A tryptophan on a β-strand, with tyrosines for neighbours, is the most distinctive residue of this site. Around it lie a hydrophobic helix face and loops carrying acidic side chains. The target is a pyridoxamine 5'-phosphate oxidase family protein from Burkholderiales, possibly a single domain of it, and the binder is a 126-residue nanobody. All structures and effects described here are a model's predictions, not measurements, and real binding may differ.

Target sequence: MSQPHEPMALPPPALNALQRCCPVLVLSVDADGYARSTYSWAVAVGKDVLRFGVDGGGATDANLTREGRVSIQLIGEGGMNLLLRGPVCRLPSNPLALGEIDMRAWQMRLAGQQDQAWLGVRTSALRYHATESAAETALRELEARIGLELLVPGCLLA

Starting nanobody: DVQLVESGGGLVQAGGSLRVSCAASGRTFSIKAMGWFRQAPGKEREFVAAIKSKRGKTYYADSVKGRFTISRDSAKNTVYLQMNSLKPEDTAVYYCAAGGLPWWLPTSIEPFYNYWGQGTQVTVSS

Backbone model:
């Protein structure tokens, strides 16, 4: 059963983290050749499919449209540091209902991954925390809503 | 640091118009959004309108849509709130706010604004 080849799949710890709204860096290349990084969120919608948001009409949106591929850096608690990459497609803007947030949803099929952690290390999660408790609560509520919207069934691919 | 100074408040009759402005000074390069909140007597402060500096996109509370217009003079780091068709329920202290809100952060959430003005009184008489 070692062959035929299995489709590439997220490691179980990453898949578990991505079942919730998980902070990521969305990595792309600008038209002038410089790397671009933007903070965002992703969810897994299958073992080898991630859905994520970018600023609608922004530079990352333009880069993904031009290049048709993305890299995503996932840094989570407990020794998770994973570079994920693959081809992307833009999802219809409906049904993301995020009010005033102009988020464009994209979907990546996993085509490559690199574990950038090593034995004997721990990582802190890549995540903002506000210093005021009211702001922290609002930030956590926002993240939860983004995750739910990215998971809405109308946004899933077959 | 950033300082915000509101001006233009006053007394106006219902149905009238008023323009308030907010000038930002100091380390303004970190400001990504400016907006207005208001607090009426006995009520919690509420969102009115905001403008993001990138692409100048604007956002409004439902209660003011179609009546209020926020605009920005980016060269002066000044925002304006044009208030038309004013109603007595628009009576409030109007506060200018500014912050470094990233693109994914809604402009209507008060705790994410770092800088606040002292407020300007707008009174709408019947």
């Amino acid at each position: 059963m070692s062959q035929p080849h299995e489709p590439m799949a997220l490691p179980p710890p990453a898949l578990n983290a991505l079942q919730r709204c998980c902070p990521v860096l969305v990595l792309s290349v600008d038209a002038d050749g410089y790397a671009r990084s933007t903070y965002s969120w992703a969810v897994a919608v299958g073992k080898d499919v991630l859905r994520f948001g970018v600023d609608g009409g922004g530079a990352t949106d333009a880069n993904l449209t031009r290049e048709g591929r993305v890299s995503i850096q996932l840094i989570g608690e407990g020794g998770m540091n994973l570079l994920l990459r693959g081809p992307v497609c833009r999802l219809p803007s409906n049904p993301l209902a995020l009010g005033e947030i102009d988020m464009r949803a994209w979907q990546m099929r996993l085509a490559g991954q690199q574990d950038q952690a090593w034995l004997g290390v721990r990582t802190s999660a890549l995540r903002y925390h506000a210093t005021e408790s009211a702001a922290e609560t609002a930030l956590r509520e926002l993240e939860a809503r983004i995750g739910l919207e990215l998971l809405v069934p109308g946004c899933l691919l077959a | 640091d950033v300082q915000l100074v509101e001006s233009g408040g006053g007394l106006v009759q219902a149905g009238g118009s008023l323009r308030v402005s907010c000038a930002a000074s100091g380390r303004t390069f970190s400001i990504k959004a400016m907006g207005w909140f208001r607090q009426a007597p006995g009520k919690e402060r509420e969102f009115v309108a905001a403008i993001k500096s990138k692409r100048g996109k604007t956002y409004y509370a439902d209660s003011v849509k179609g009546r209020f217009t926020i605009s920005r003079d980016s060269a002066k780091n000044t925002v304006y709130l044009q208030m038309n068709s004013l109603k007595p329920e628009d009576t409030a202290v109007y506060y200018c706010a500014a912050g470094g809100l990233p693109w994914w952060l809604p402009t209507s959430i008060e705790p994410f604004y770092n800088y606040w003005g002292q407020g300007t009184q707008v009174t709408v008489s019947s």

Numbering runs sequentially along each chain and follows no antibody scheme. At the start, the binder's CDR3 reaches the target's strands around W41, the helix running from A134 to L142, and the loop at E100. Its CDR2 faces the target's D55, E100 and D102. Every replacement is in the binder, and each trial is compared with the parent, the best design up to that point.

Trial 1 examines P111W in CDR3, where the proline rests against the target's helical A134 and A135. Predicted binding is essentially unaffected. The tryptophan lies on the same alanines, while the binder's F112 loses touch with A135. The larger ring seems to find nothing more to hold, and the parent stays.

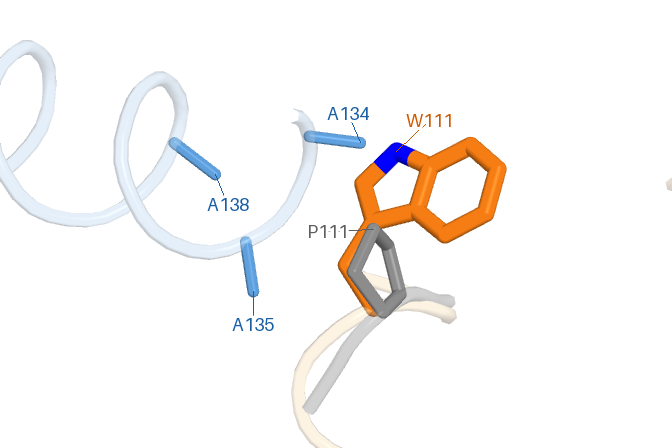
P111W beside the target's A134, A135 and A138, with the old side chain gray, the new one orange and target residues blue. Dashes in these pictures mark polar contacts in a single prediction; the text goes by what most predictions agree on, which may be fewer bonds.

Trial 2 makes F112Y at the next position, whose phenyl ring covers the target's A135, A138 and L139. The modelled complex is likely looser than the parent's. The tyrosine hydrogen-bonds to the backbone of A135 and L139 but keeps its packing only with A135. Polar bonds appear to be a poor trade for hydrophobic contact on this helix, and the tyrosine is dropped.

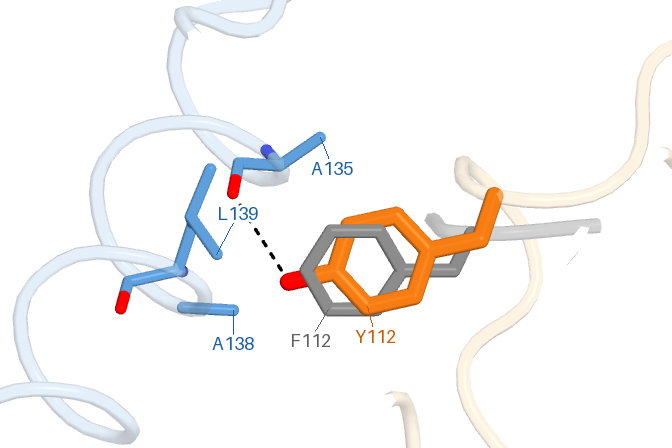
F112Y with the target's A135, A138 and L139.

Trial 3 makes G56D in CDR2, at a glycine with no lasting contact with the target. The variant's predicted grip is tighter than before. The aspartate has no lasting contact either, so the interface does not explain the gain, though an effect on the loop's shape is possible. G56D joins the parent.

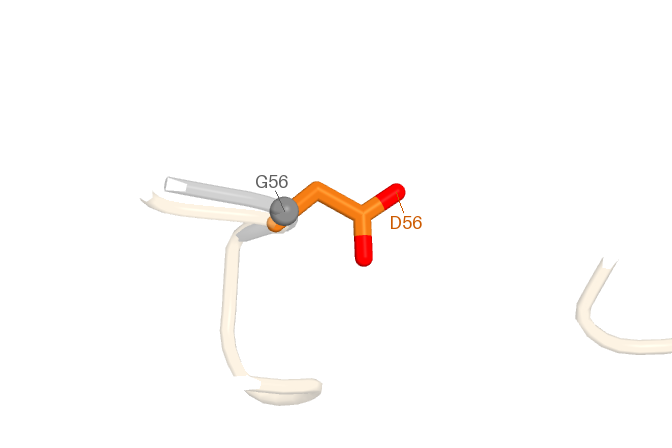
G56D, with no target residue near enough to draw.

Trial 4 pairs W103L with P106R in CDR3. The tryptophan hydrogen-bonds to the target's T38 and lies against its V54, D55 and M103, while the proline meets its I101 and L142. What the pair produces is much weaker predicted binding. The model can no longer place the binder reliably. Losing a broad ring and its hydrogen bond could be responsible, as could putting a charge among hydrophobic side chains. Neither replacement is kept.

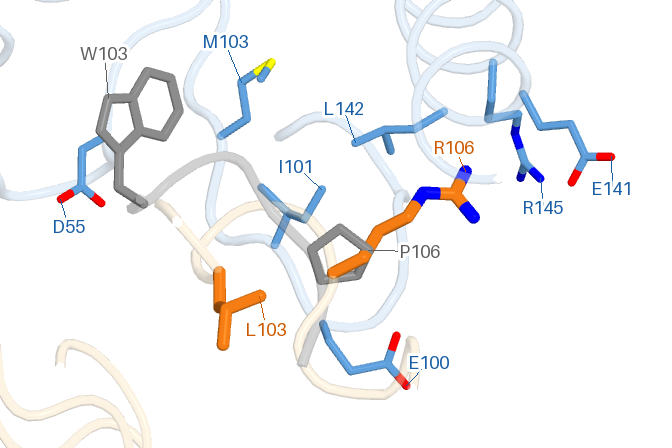
W103L and P106R, laid onto the parent's pose, among the target's D55, E100, I101, M103 and L142.

Trial 5 combines P106G and F112W, changing the proline beside the target's I101 and L142 and the ring over its A135, A138 and L139. Together they render the binder far less sticky in the prediction. The glycine forms a main-chain hydrogen bond with the target's E100, but the new tryptophan finds no stable partner. The binder's W103 also loses its bond to T38, and its W104 leaves Y39 and Y128. A more flexible loop or an oversized ring may be unseating CDR3, and the parent stands.

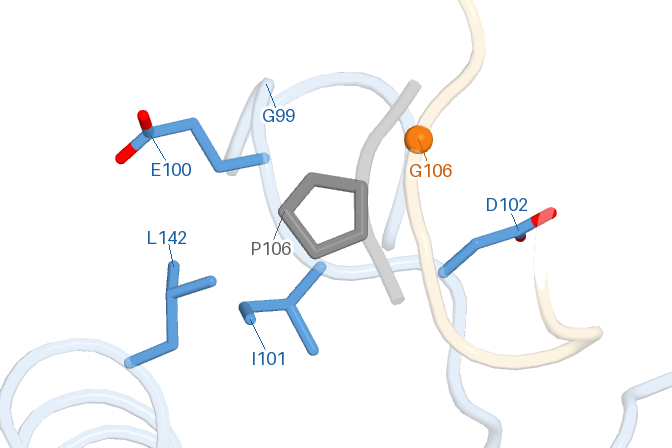
P106G near the target's E100, I101, D102 and L142.

Trial 6 examines L105F, at a CDR3 leucine that only grazes the target's I101, L139 and L142. Computed binding is diminished. The phenylalanine leaves that hydrophobic group and merely brushes the target's E100. A rigid ring probably fits this space less well than leucine, which is retained.

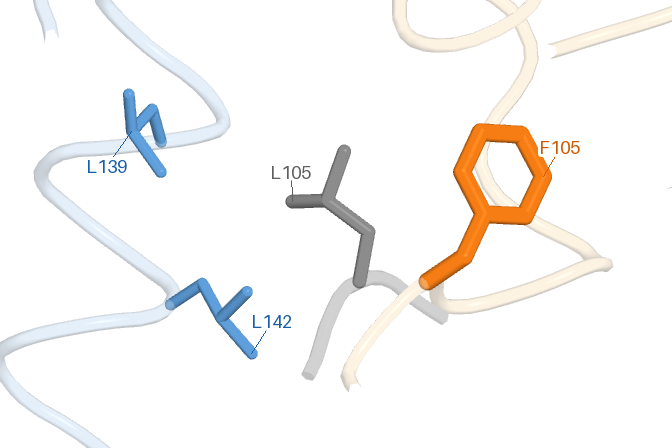
L105F with the target's L139 and L142.

Trial 7 brings together Y59K in CDR2 and I109L in CDR3. The tyrosine leans on the target's E100, and the isoleucine skims its A138. This complex is predicted to be looser than the parent's. Both new residues keep those contacts, with the lysine forming no salt bridge to E100. The binder's W104 gains L142 and its P111 loses A134. These shifts do not single out a cause, and both replacements are discarded.

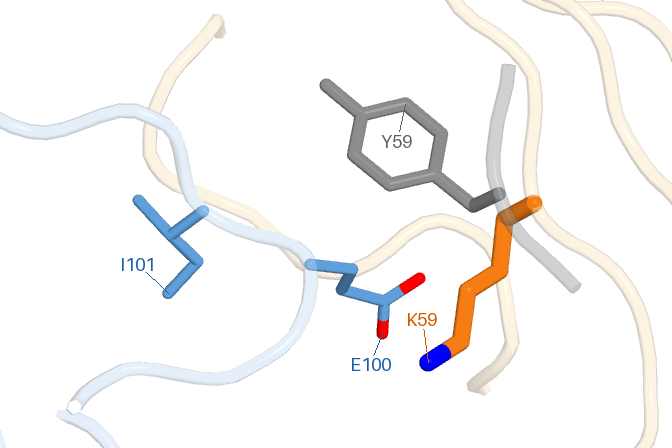
Y59K next to the target's E100 and I101.

Trial 8 makes F112G, removing the side chain that covers the target's A135, A138 and L139. The variant's modelled grip is far looser than before. Glycine holds nothing on the helix, and distant contacts change too. The binder's R55 switches its salt bridge from the target's D55 to D102, K57 loses D102, P106 loses I101, and K54 bonds to the backbone of the target's G56. The phenyl ring appears to anchor the whole pose, and it stays.

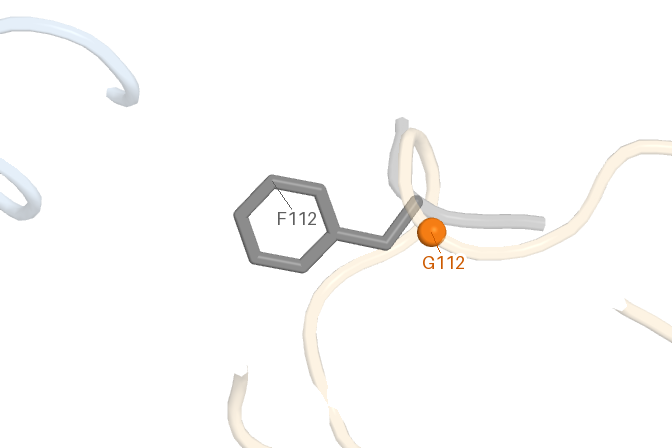
F112G with the parent laid onto the new pose, and no target residue close enough to show.

Trial 9 makes P111G and F112I, at the residues that together span the target's A134, A135, A138 and L139. The result is much weaker computed binding, and no dependable pose emerges. Glycine removes the proline's rigidity, while branched isoleucine lacks a flat face to lay on the helix. Either could account for the loss, so the parent is unchanged.

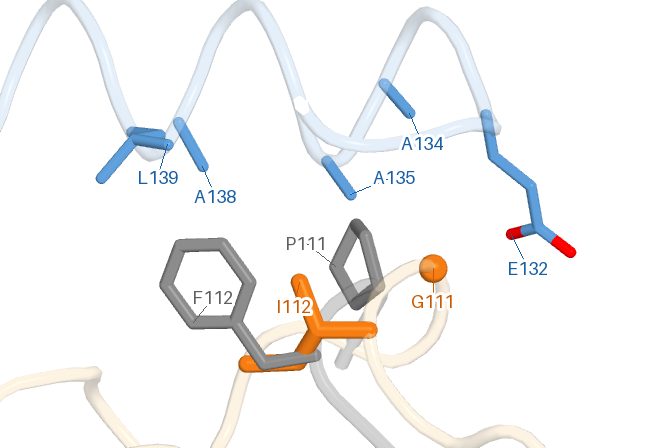
F112I and P111G along the target's A134, A135, A138 and L139.

Trial 10 makes W104F in CDR3, where the tryptophan sits against the target's aromatic Y39, W41 and Y128 and also reaches L139. The replacement renders the binder stickier in the model. Phenylalanine keeps the aromatic partners but gives up L139, and the binder's F112 loses A135. With no contact gained, the reason is uncertain, but the smaller ring may settle more comfortably into the cluster. W104F is carried forward.

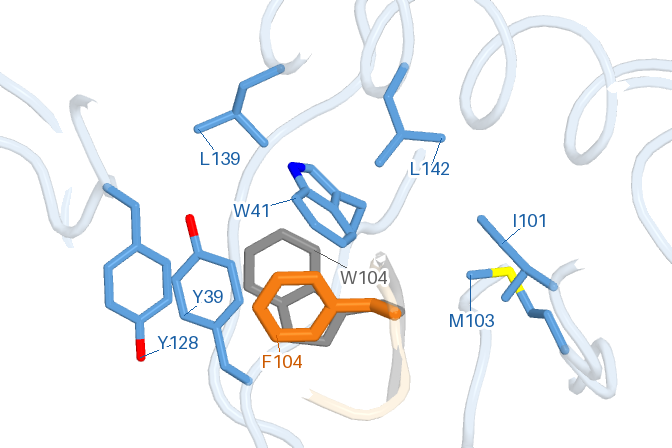
W104F among the target's Y39, W41, Y128 and L139.

Trial 11 examines F104M, changing the ring that now nestles against the target's Y39, W41 and Y128. Predicted binding is greatly diminished, and the binder's placement becomes unreliable. Methionine is hydrophobic but flexible, which suggests that this cluster needs an aromatic partner. The phenylalanine remains.

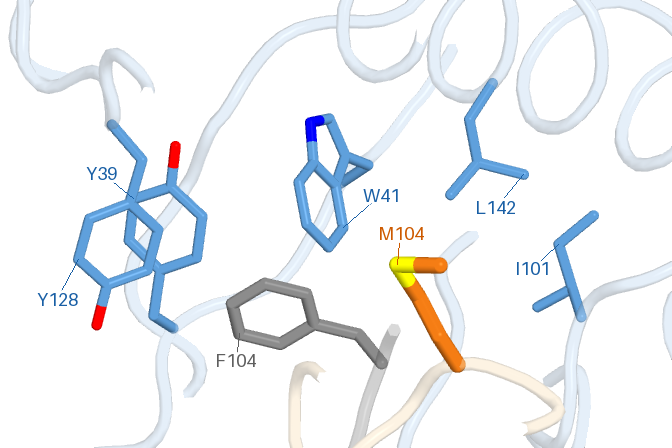
F104M with the target's Y39, W41 and Y128.

Trial 12 makes K54Y in CDR2, where the parent's lysine forms a salt bridge with the target's D55. The modelled complex is likely no different in strength from the parent's. The tyrosine makes only glancing contact with the target's D55, G58 and A59. However, the binder's K57 picks up a salt bridge to D55, and its R55 engages the target's G57. These neighbours seem to compensate for the lysine, and the parent is kept.

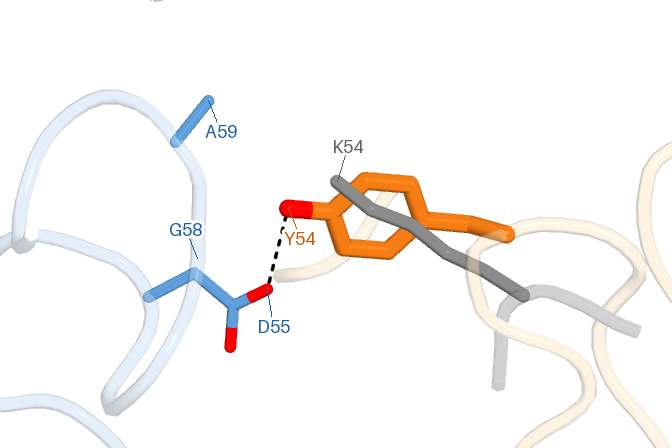
K54Y beside the target's D55, G58 and A59.

Trial 13 pairs K54D with K57R, replacing lysines that form salt bridges with the target's D55 and D102, respectively. The variant's computed grip is tighter than before. The arginine bridges both D55 and D102, the binder's R55 gains a hydrogen bond to the backbone of the target's G57, and its Y59 comes to rest on D102. The new aspartate sits close to the like-charged D55, normally a liability. Arginine's broad charged group may outweigh that, but neither replacement is tested alone. Both enter the parent.

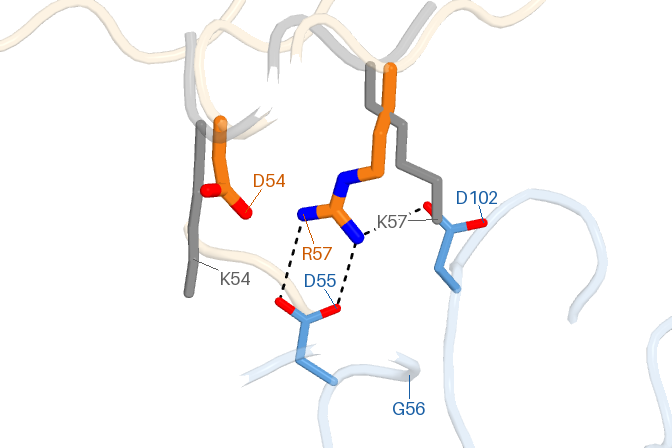
K57R and K54D near the target's D55, G56 and D102.

Trial 14 combines S108G and F112L in CDR3. In this parent the serine just brushes the target's E100, and the phenylalanine lies on its A138 and L139. What the pair produces is weaker modelled binding. Glycine still brushes E100, but leucine only skims A135 and A138, and the binder's W103 loses the target's I101. Poorer coverage of the helix would fit the other results at position 112, although the glycine may contribute. Neither is adopted.

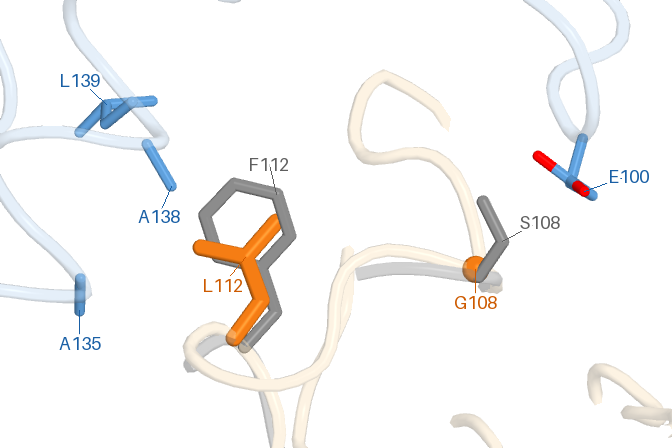
F112L and S108G with the target's E100, A135, A138 and L139.

Trial 15 makes G100L and F104W in CDR3. The glycine has no persistent target contact, and the phenylalanine sits against the target's Y39, W41 and Y128. The pair renders the binder less sticky in the prediction. Leucine makes no persistent contact either, tryptophan keeps the same aromatic partners, and the binder's W103 adds the target's S40. The contacts offer no explanation for the loss, but it agrees with the preference for phenylalanine in trial 10. The leucine's share is unknown, and the parent stays.

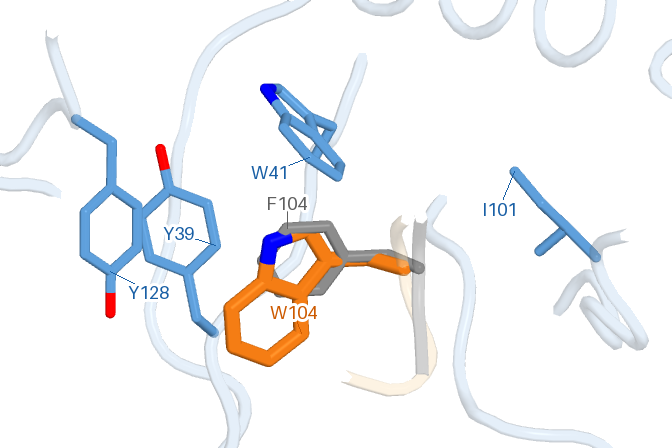
F104W among the target's Y39, W41, I101 and Y128.

Trial 16 examines R55S in CDR2. The arginine forms a salt bridge with the target's D55, hydrogen-bonds to the backbone of its G56 and G57, and lies along G57. Computed binding is diminished. Serine makes no stable contact, and the binder's Y59 loses its packing with D102. New backbone bonds, from the binder's R57 to the target's G56 and from W103 to Y39, apparently do not compensate. Length and positive charge both seem useful here, so the arginine is retained.

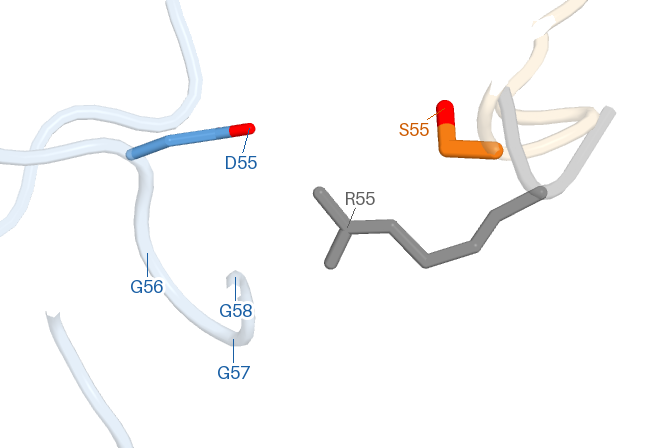
R55S facing the target's D55, G56, G57 and G58.

Trial 17 makes S108K, at the serine in light contact with the target's E100. The predicted complex is about as tight as the parent's. The lysine lies against E100 without forming a salt bridge, so its charge appears to add little. The serine stays.

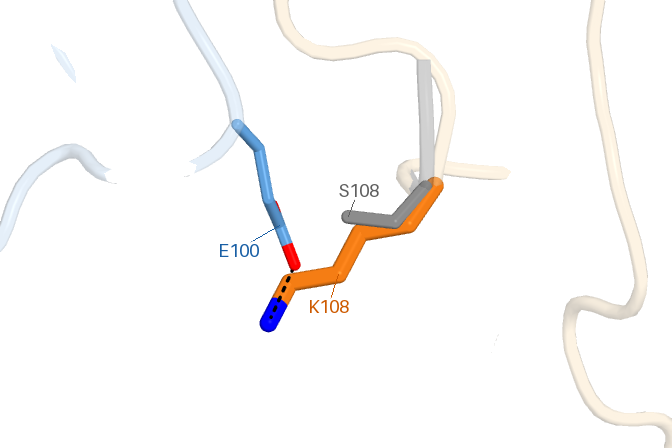
S108K beside the target's E100.

Trial 18 makes Y59P, where the tyrosine rests on the target's E100 and D102 and hydrogen-bonds to D102. The variant's modelled grip is looser than before. Proline keeps only E100. The binder's R57 settles against D102 and its T107 gains a backbone bond to E100, but its R55 loses the bond to G57 and its W103 loses I101. The tyrosine's reach is probably missed, and proline may also strain the backbone. It is not kept.

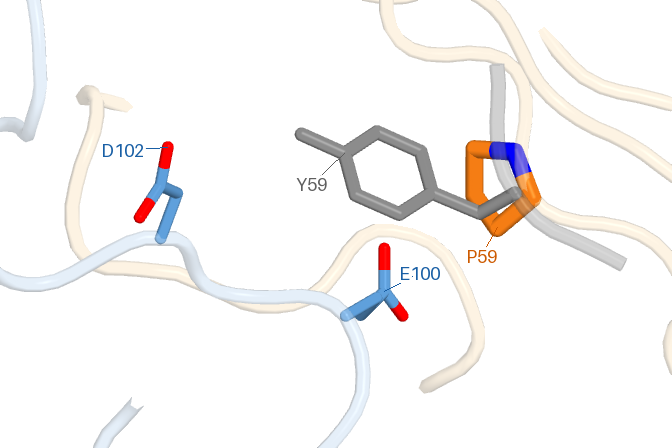
Y59P with the target's E100 and D102.

The best design overall comes from trial 13 and carries K54D, G56D, K57R and W104F. It is predicted to bind far better than the starting nanobody, with a confidently modelled interface.

Final nanobody: DVQLVESGGGLVQAGGSLRVSCAASGRTFSIKAMGWFRQAPGKEREFVAAIKSDRDRTYYADSVKGRFTISRDSAKNTVYLQMNSLKPEDTAVYYCAAGGLPWFLPTSIEPFYNYWGQGTQVTVSS

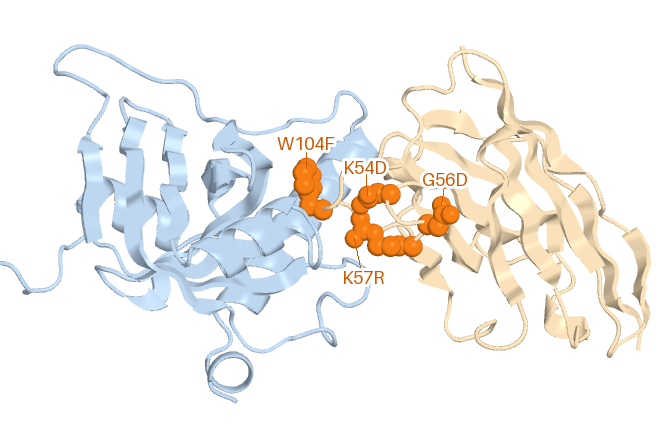
The whole final complex, with the target pale blue, the binder pale orange and side chains that differ from the start as orange spheres.

For this target, the predictions favor a CDR3 anchored by aromatic rings. Binder position 104 needs one against the target's Y39, W41 and Y128, with phenylalanine ahead of tryptophan and methionine far behind. Position 112 favors phenylalanine over the target's A138 and L139, since tyrosine and glycine each fare worse, as does every combined variant that changes it. The binder's W103, bonded to the target's T38, and P106, against I101 and L142, look worth keeping, though they are only ever changed alongside another residue.

In CDR2, the predictions favor arginine at 55, arginine at 57 together with aspartate at 54, and tyrosine at 59, facing the target's acidic D55, E100 and D102. Aspartate at binder position 56 helps for reasons the contacts do not reveal. Positions 54, 108 and 111 tolerate some change, but neither extra bulk at 111 nor positive charge at 108 improves predicted binding. The changes to avoid are removing the aromatic anchors, putting phenylalanine at 105, shortening R55 to serine and placing proline at 59.